# Shaping a minibinder for a Streptomyces winged helix-turn-helix protein

The target is a winged helix-turn-helix domain-containing protein from Streptomyces.

Target sequence: MRLDSPQQQAWAAGVPLPLSRTEFRVLDRLVRRTEAVQHFGTLLEAGWGAASPGARDRVKFTVSRLRGELDATPVGGGAIVSVRGMGYLRP

Starting binder: SPVRRAKRALRRLARRYRRERRRSRDRRAVRRAFFRELSAAIDAFRREFPGHAPDHDEFSLLGGELAALVLD

Modelled complex:
């Protein structure tokens, strides 16, 4: 995946991804720290500016959307892996 | 406005799933079904109003808020 942070643009296998700002921020965090589990708190701070208790479903919904966008590309939604109880991983 | 109508539709969807959540023992199935319908509504809005990027962000933020409220 390729990301342009100043313009908040993303591509997967050369295909532009039509992401909201929050979706881009979450993806950007996952892609910059591959092979390391990104915990819910970290992803909440990245996407929404603060980690709130009980807000994990915001991240889960946002990742669900990201996976759907990736499934429309050769990369596929499996590029983001759930780590149960902890957060998400880009291998 | 089309944004306001779309937001009302999302809130109605959320209220329906909040009721379903209270009646169901399978939280993951309710989440999957809700996320599927919520995403479909957001995608439909984006197709109908492709030039409204700021509204897309606002609509996506609402989606996340409603997910938290329904599944809490």
């Amino acid at each position: 995946m390729r990301l342009d942070s100043p313009q908040q643009q993303a591509w997967a296998a050369g295909v532009p991804l039509p992401l909201s700002r929050t979706e881009f921020r979450v993806l950007d965090r996952l892609v910059r720290r591959t092979e390391a589990v990104q915990h819910f708190g970290t992803l909440l701070e990245a996407g929404w500016g603060a980690a709130s208790p009980g807000a994990r479903d915001r991240v889960k919904f946002t990742v669900s959307r990201l996976r759907g966008e990736l499934d429309a590309t050769p990369v596929g939604g499996g590029a983001i892996v759930s780590v149960r109880g902890m957060g998400y991983l880009r291998p | 406005s089309p944004v306001r109508r779309a937001k009302r539709a999302l809130r109605r969807l959320a209220r329906r799933y909040r009721r379903e959540r209270r009646r169901s023992r399978d939280r993951r199935a309710v989440r999957r079904a809700f996320f599927r319908e919520l995403s479909a509504a957001i995608d439909a809005f984006r197709r109908e109003f492709p030039g409204h990027a700021p509204d897309h962000d606002e609509f996506s933020l609402l989606g996340g808020e409603l997910a938290a409220l329904v599944l809490d």

Every structure and every change in binding described here is a computed prediction, not a measurement.

## Round 1

The binder's Asp43, on helix 2, forms a salt bridge with target Arg65, close to target Glu69. Does valine in place of Asp43 make binding stronger, weaker or no different?

Far weaker, by prediction, and no reliable bound arrangement emerges. Losing the salt bridge probably outweighs any relief from repulsion by Glu69.

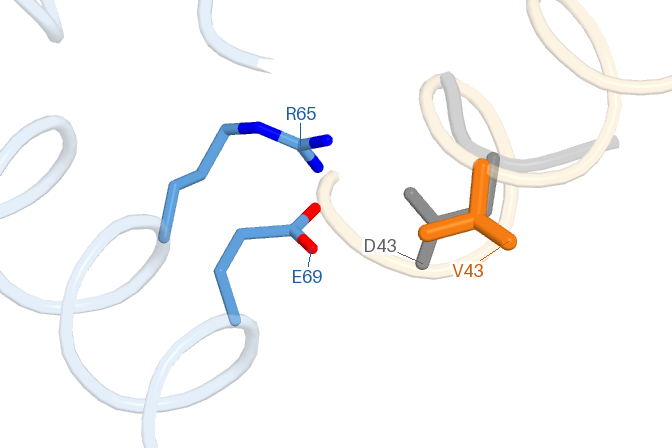
Valine (orange) in place of Asp43 (gray), laid onto the earlier pose, with target Arg65 and Glu69 (blue). Each close-up shows one of several predicted models, with close polar atoms joined by dashes; some don't hold up in repeat predictions, and the text doesn't count them.

## Round 2

Binder Phe35 rests against target Lys60 and Phe61, while Asp43 pairs with target Arg65. With tyrosine in place of both Phe35 and Asp43, is binding better, worse or the same?

Predicted binding is worse. Tyr35 keeps its packing, reaches target Ser64 and hydrogen-bonds to target Asp57, but Tyr43 finds no lasting partner and binder Ser39 loses its backbone hydrogen bond to Arg65. A looser hold on Arg65 may be the cause.

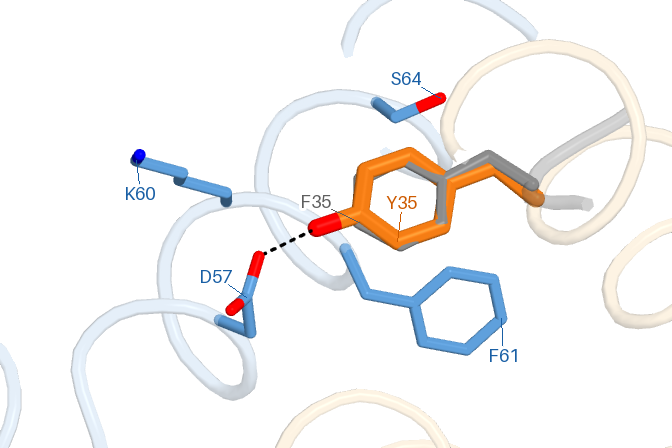
Tyrosine in place of Phe35, with target Asp57, Lys60, Phe61 and Ser64.

## Round 3

On binder helix 3, Ser60 grazes target Ser20 and Glu23, Gly64 grazes target Arg58 and Phe61, and Glu65 just reaches that arginine. Do leucine in place of Ser60, aspartate in place of Gly64 and serine in place of Glu65 improve or spoil binding?

They spoil it in the model. Leu60 meets target Ser20, Asp64 hydrogen-bonds to target Ser20 and Thr22, and Ser65 holds nothing. The binder shifts and its Phe35 leaves target Lys60, so the new bonds may come at the expense of overall fit.

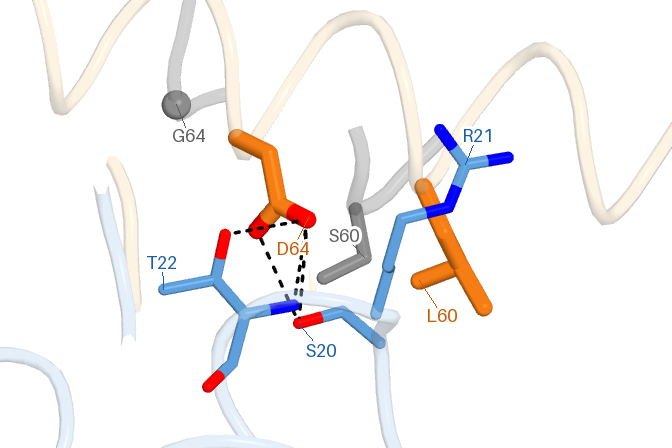
Aspartate in place of Gly64 and leucine in place of Ser60, with target Ser20, Arg21 and Thr22, the old binder laid onto the new pose.

## Round 4

Binder Arg31 sits near the similarly charged target Lys60, Gly64 skims target Arg58 and Phe61, and Ala67 lies against target Asp57 and Phe61. Would glutamate in place of Arg31, serine in place of Gly64 and valine in place of Ala67 be a gain or a loss?

A predicted gain, and this variant displaces the starting design as the current lead. Binder Ser64 hydrogen-bonds to target Trp48 and nestles against it and Arg58. Val67 brings more nonpolar surface to the same partners, and Glu31 removes a likely repulsion without making steady contact. Any of the three could be responsible.

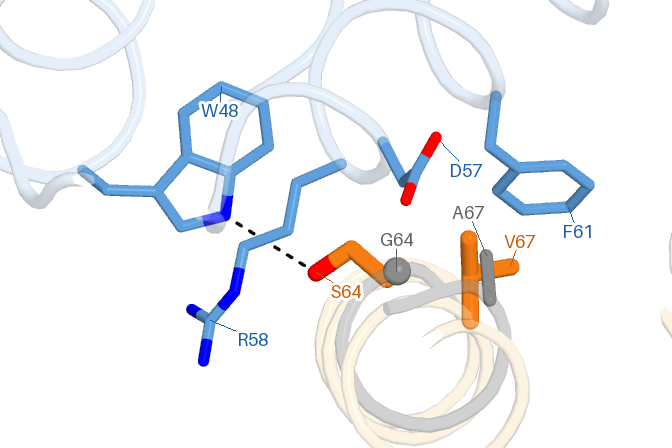
Valine in place of Ala67 and serine in place of Gly64, with target Trp48, Asp57, Arg58 and Phe61.

## Round 5

Binder Ile42 presses against target Phe61 and Arg65. Should we prioritize asparagine in place of Ile42?

No, predicted binding falls sharply, with no convincing complex. A polar amide is probably a poor substitute for hydrocarbon beside an aromatic ring.

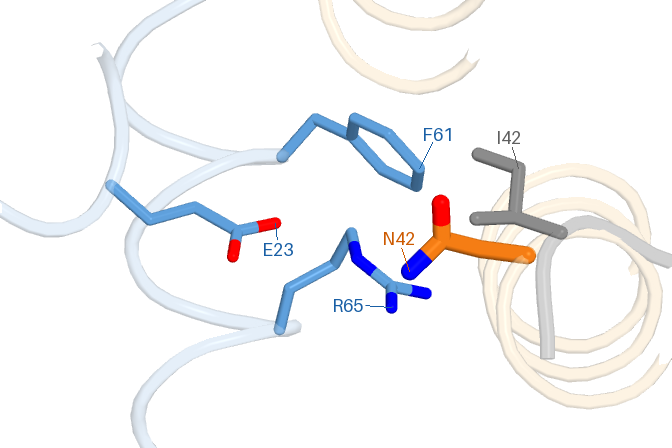
Asparagine in place of Ile42, laid onto the earlier pose, with target Glu23, Phe61 and Arg65.

## Round 6

Binder Leu38 also leans on target Phe61, while binder Leu61 brushes target Thr22 and Trp48. Will the target be held less tightly with glutamine in place of Leu38 and alanine in place of Leu61?

Yes, far less tightly in the model, which cannot place the binder reliably. Lost nonpolar cover for Phe61 is plausible, though shortening Leu61 could also matter.

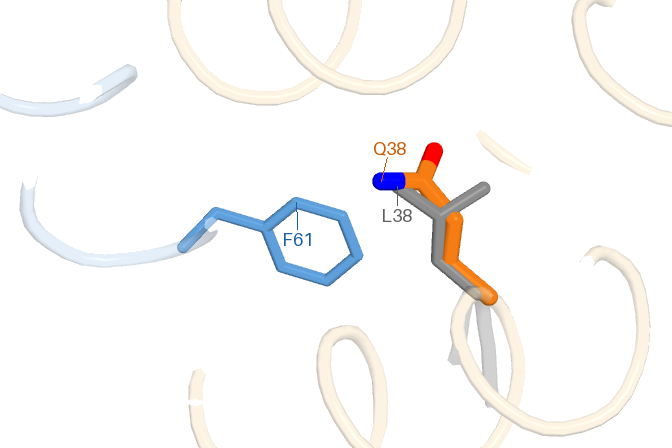
Glutamine in place of Leu38, with target Phe61.

## Round 7

On binder helix 3, Gly63 just reaches target Phe61, and Ala68 just reaches target Arg58. Where do alanine in place of Gly63 and valine in place of Ala68 belong: stronger, weaker or unchanged?

Stronger, by prediction, and both join the current lead. Val68 settles against target Ala55 and Arg58, while Ala63 still only skims Phe61. The added packing may help, as may alanine's greater preference for helices.

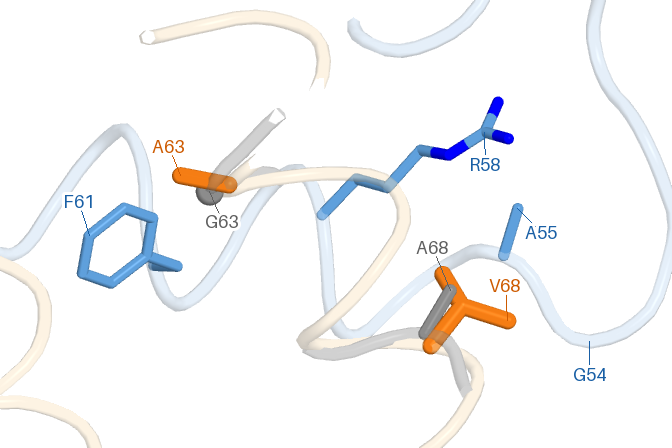
Valine in place of Ala68 and alanine in place of Gly63, with target Gly54, Ala55, Arg58 and Phe61.

## Round 8

Binder Phe35 contacts target Phe61, Ser39 hydrogen-bonds to target Arg65, and Ile42 touches both partners. Is binding better, worse or the same with methionine in place of Phe35, tyrosine in place of Ser39 and glutamine in place of Ile42?

It is computed to be much worse than the current lead's, with no dependable pose. The replacements probably disturb the hold on Phe61 and Arg65 together.

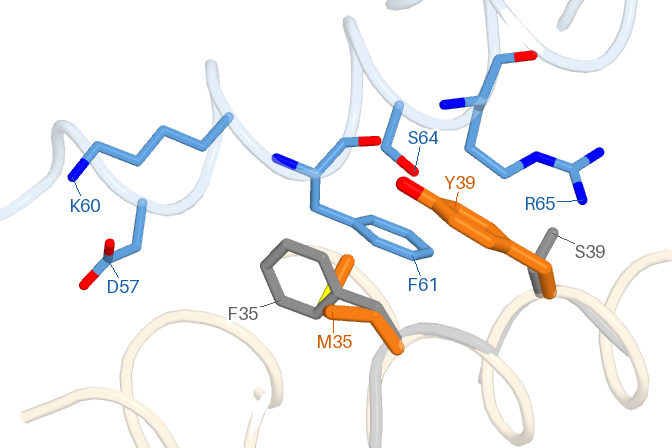
Tyrosine in place of Ser39 and methionine in place of Phe35, laid onto the earlier pose, near target Phe61 and Arg65.

## Round 9

Binder Phe35 and Val67 share target Phe61, Val67 also meets target Asp57, and Ser39 bonds to target Arg65. Do valine in place of Phe35, aspartate in place of Ser39 and methionine in place of Val67 help or spoil binding?

They are predicted to spoil it badly, leaving the binder's position uncertain. Aspartate could in principle pair with Arg65, but any such benefit seems insufficient when the packing around Phe61 also changes.

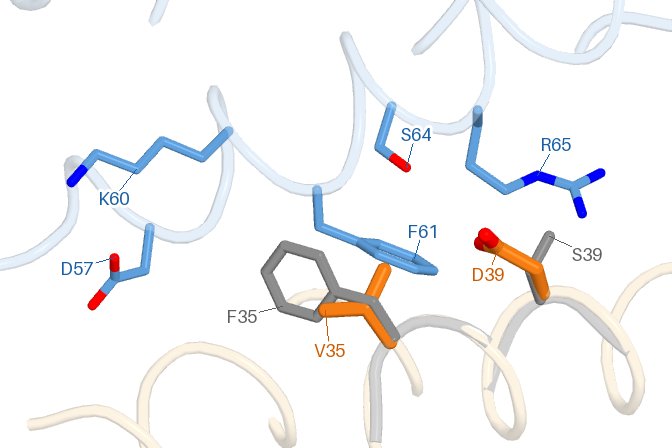
Aspartate in place of Ser39 and valine in place of Phe35, laid onto the earlier pose, near target Phe61 and Arg65.

## Round 10

Binder Phe59, on helix 3, has no lasting contact with the target. Is leucine in place of Phe59 a gain or a loss?

A predicted gain, carried into the current lead. Leu59 has no steady partner either, yet binder Arg46, His56 and Ala63 gain packing against target Pro18, Ser20 and Phe61, respectively, while Arg46 loses a salt bridge to target Glu23. The effect appears indirect, perhaps through how the helices settle.

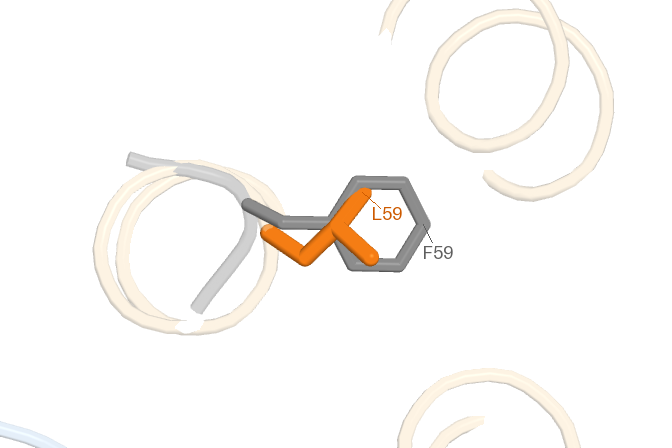
Leucine in place of Phe59, with no target residue near enough to draw.

## Round 11

Binder His56 lies against target Leu19 and Ser20, and Ser60 skims target Ser20 and Glu23. Binder Asp57 holds target Arg21 through packing, a salt bridge and a hydrogen bond to its backbone. Do glutamine in place of His56, tryptophan in place of Asp57 and asparagine in place of Ser60 deserve priority?

No, expected binding drops steeply, and no trustworthy complex forms. Tryptophan cannot supply the charge that pairs with Arg21, though the other replacements may contribute.

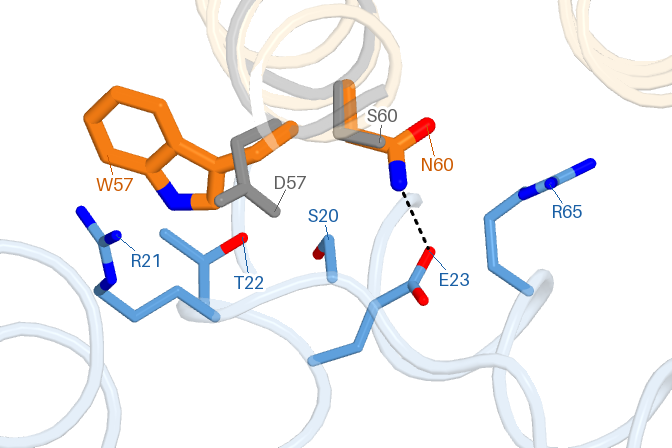
Tryptophan in place of binder Asp57 and asparagine in place of Ser60, near target Ser20, Arg21 and Glu23.

## Round 12

Binder Leu61 grazes target Thr22 and Trp48, while binder Ser64 fits against target Trp48 and Arg58, hydrogen-bonding to the former. Will tyrosine in place of Leu61 and leucine in place of Ser64 loosen binding?

Yes, greatly, by prediction. Tyr61 only brushes Thr22, and Leu64 keeps the packing without the hydrogen bond. Binder Arg46, His56 and Asp57 each lose a contact, suggesting that the extra bulk unsettles the fit.

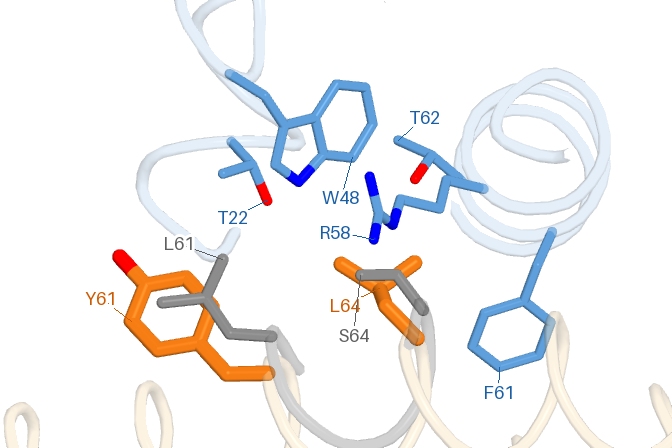
Leucine in place of binder Ser64 and tyrosine in place of Leu61, near target Thr22, Trp48 and Arg58.

## Round 13

Binder Phe35 covers target Lys60, Phe61 and Ser64; binder Ile42 meets target Phe61 and Arg65; binder Ser64 bonds to target Trp48. Do glutamate in place of Phe35 and alanine in place of both Ile42 and Ser64 leave binding stronger, weaker or unchanged?

Far weaker in the model, and the binder docks differently. Glu35 meets target His39, Phe40 and Leu43; Ala42 meets target Leu44, Gly47 and Trp48; Ala64 meets target Leu30 and Val37. Probably too little nonpolar surface remains to favor the original site.

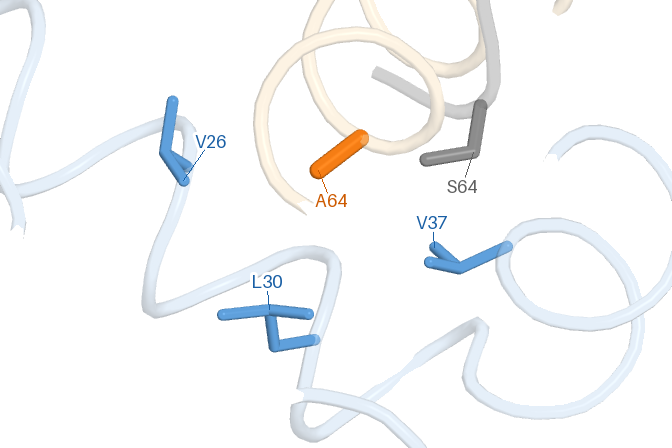
Alanine in place of binder Ser64, with target Val26, Leu30 and Val37, the old binder laid onto the new pose.

## Round 14

Binder Phe35 still spans target Lys60, Phe61 and Ser64, and the binder's own Ser64 adjoins target Trp48 and Arg58. With valine in place of Phe35 and glutamine in place of Ser64, is binding better, worse or the same?

Worse, by prediction. Gln64 hydrogen-bonds to target Thr22 and Trp48 and trades Arg58 packing for Phe61, while Val35 reaches only Phe61. The extra bond may not repay the lost packing.

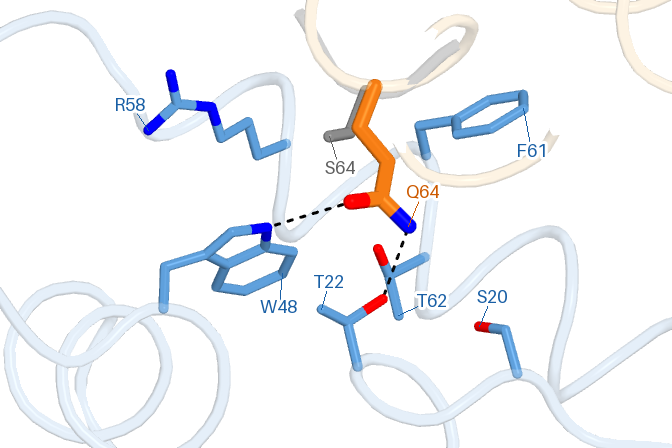
Glutamine in place of binder Ser64, near target Thr22, Trp48, Arg58 and Phe61.

## Round 15

Binder Val67 sits against target Asp57 and Phe61, and Val68 against target Arg58. Do tryptophan in place of Val67 and alanine in place of Val68 improve or spoil binding?

Modelled binding suffers severely, with no credible docking. Tryptophan may be too large for this space, while alanine offers Arg58 less surface.

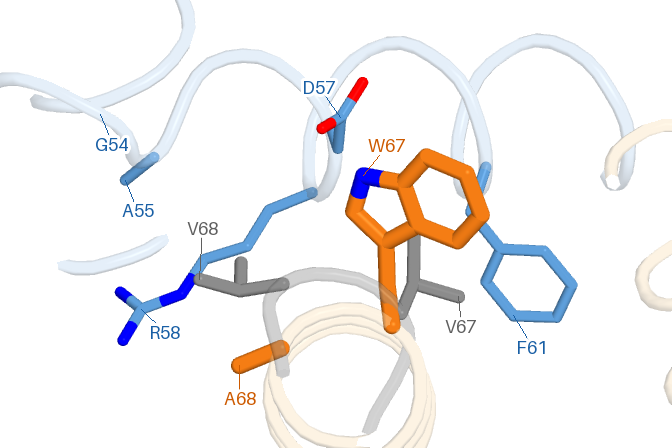
Tryptophan in place of Val67 and alanine in place of Val68, laid onto the earlier pose, near target Asp57, Arg58 and Phe61.

## Round 16

Binder Arg46 touches target Pro18 and forms a salt bridge with target Glu69, near the positive target Arg65. Would glutamate in place of Arg46 be a gain or a loss?

A large predicted loss, with no reliable placement. Reversing the charge probably turns attraction to Glu69 into repulsion that Arg65 cannot offset.

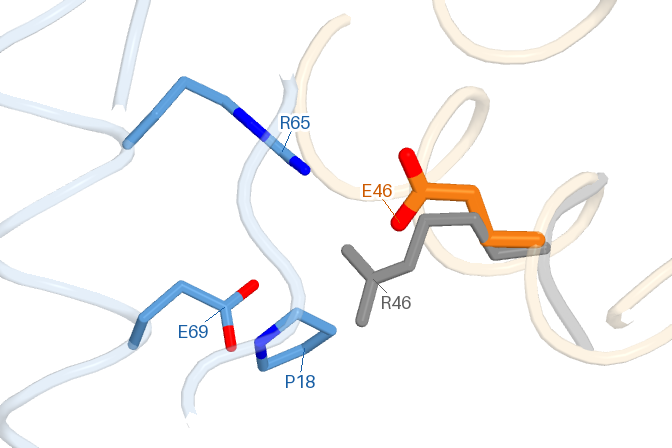
Glutamate in place of Arg46, laid onto the earlier pose, with target Pro18, Arg65 and Glu69.

## What the target wants

The best design is the lead from round 10, predicted to bind far better than the start. It carries Glu31, Leu59, Ala63, Ser64, Val67 and Val68.

Final binder: SPVRRAKRALRRLARRYRRERRRSRDRRAVERAFFRELSAAIDAFRREFPGHAPDHDELSLLASELVVLVLD

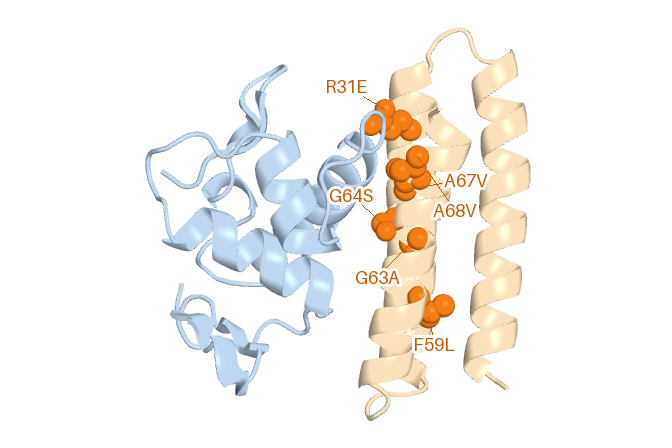
The final complex, target pale blue and binder pale orange, with side chains that differ from the start as orange spheres.

The predictions favor nonpolar cover for target Phe61 from binder Phe35, Leu38, Ile42, Ala63 and Val67, with Val68 against target Arg58. Around this patch they favor matched polar partners: binder Ser39 and Asp43 for target Arg65, binder Arg46 for target Glu69, binder Asp57 for target Arg21, and a small hydrogen-bonding residue at binder position 64 for target Trp48. They also prefer leucine to phenylalanine at binder position 59, outside the direct contacts.

They disfavor removing the binder's charge at 43, reversing it at 46 or making 42 polar. Less certainly, because those replacements come in groups, they disfavor shrinking 35, making 38 polar and adding bulk at 57, 64 or 67.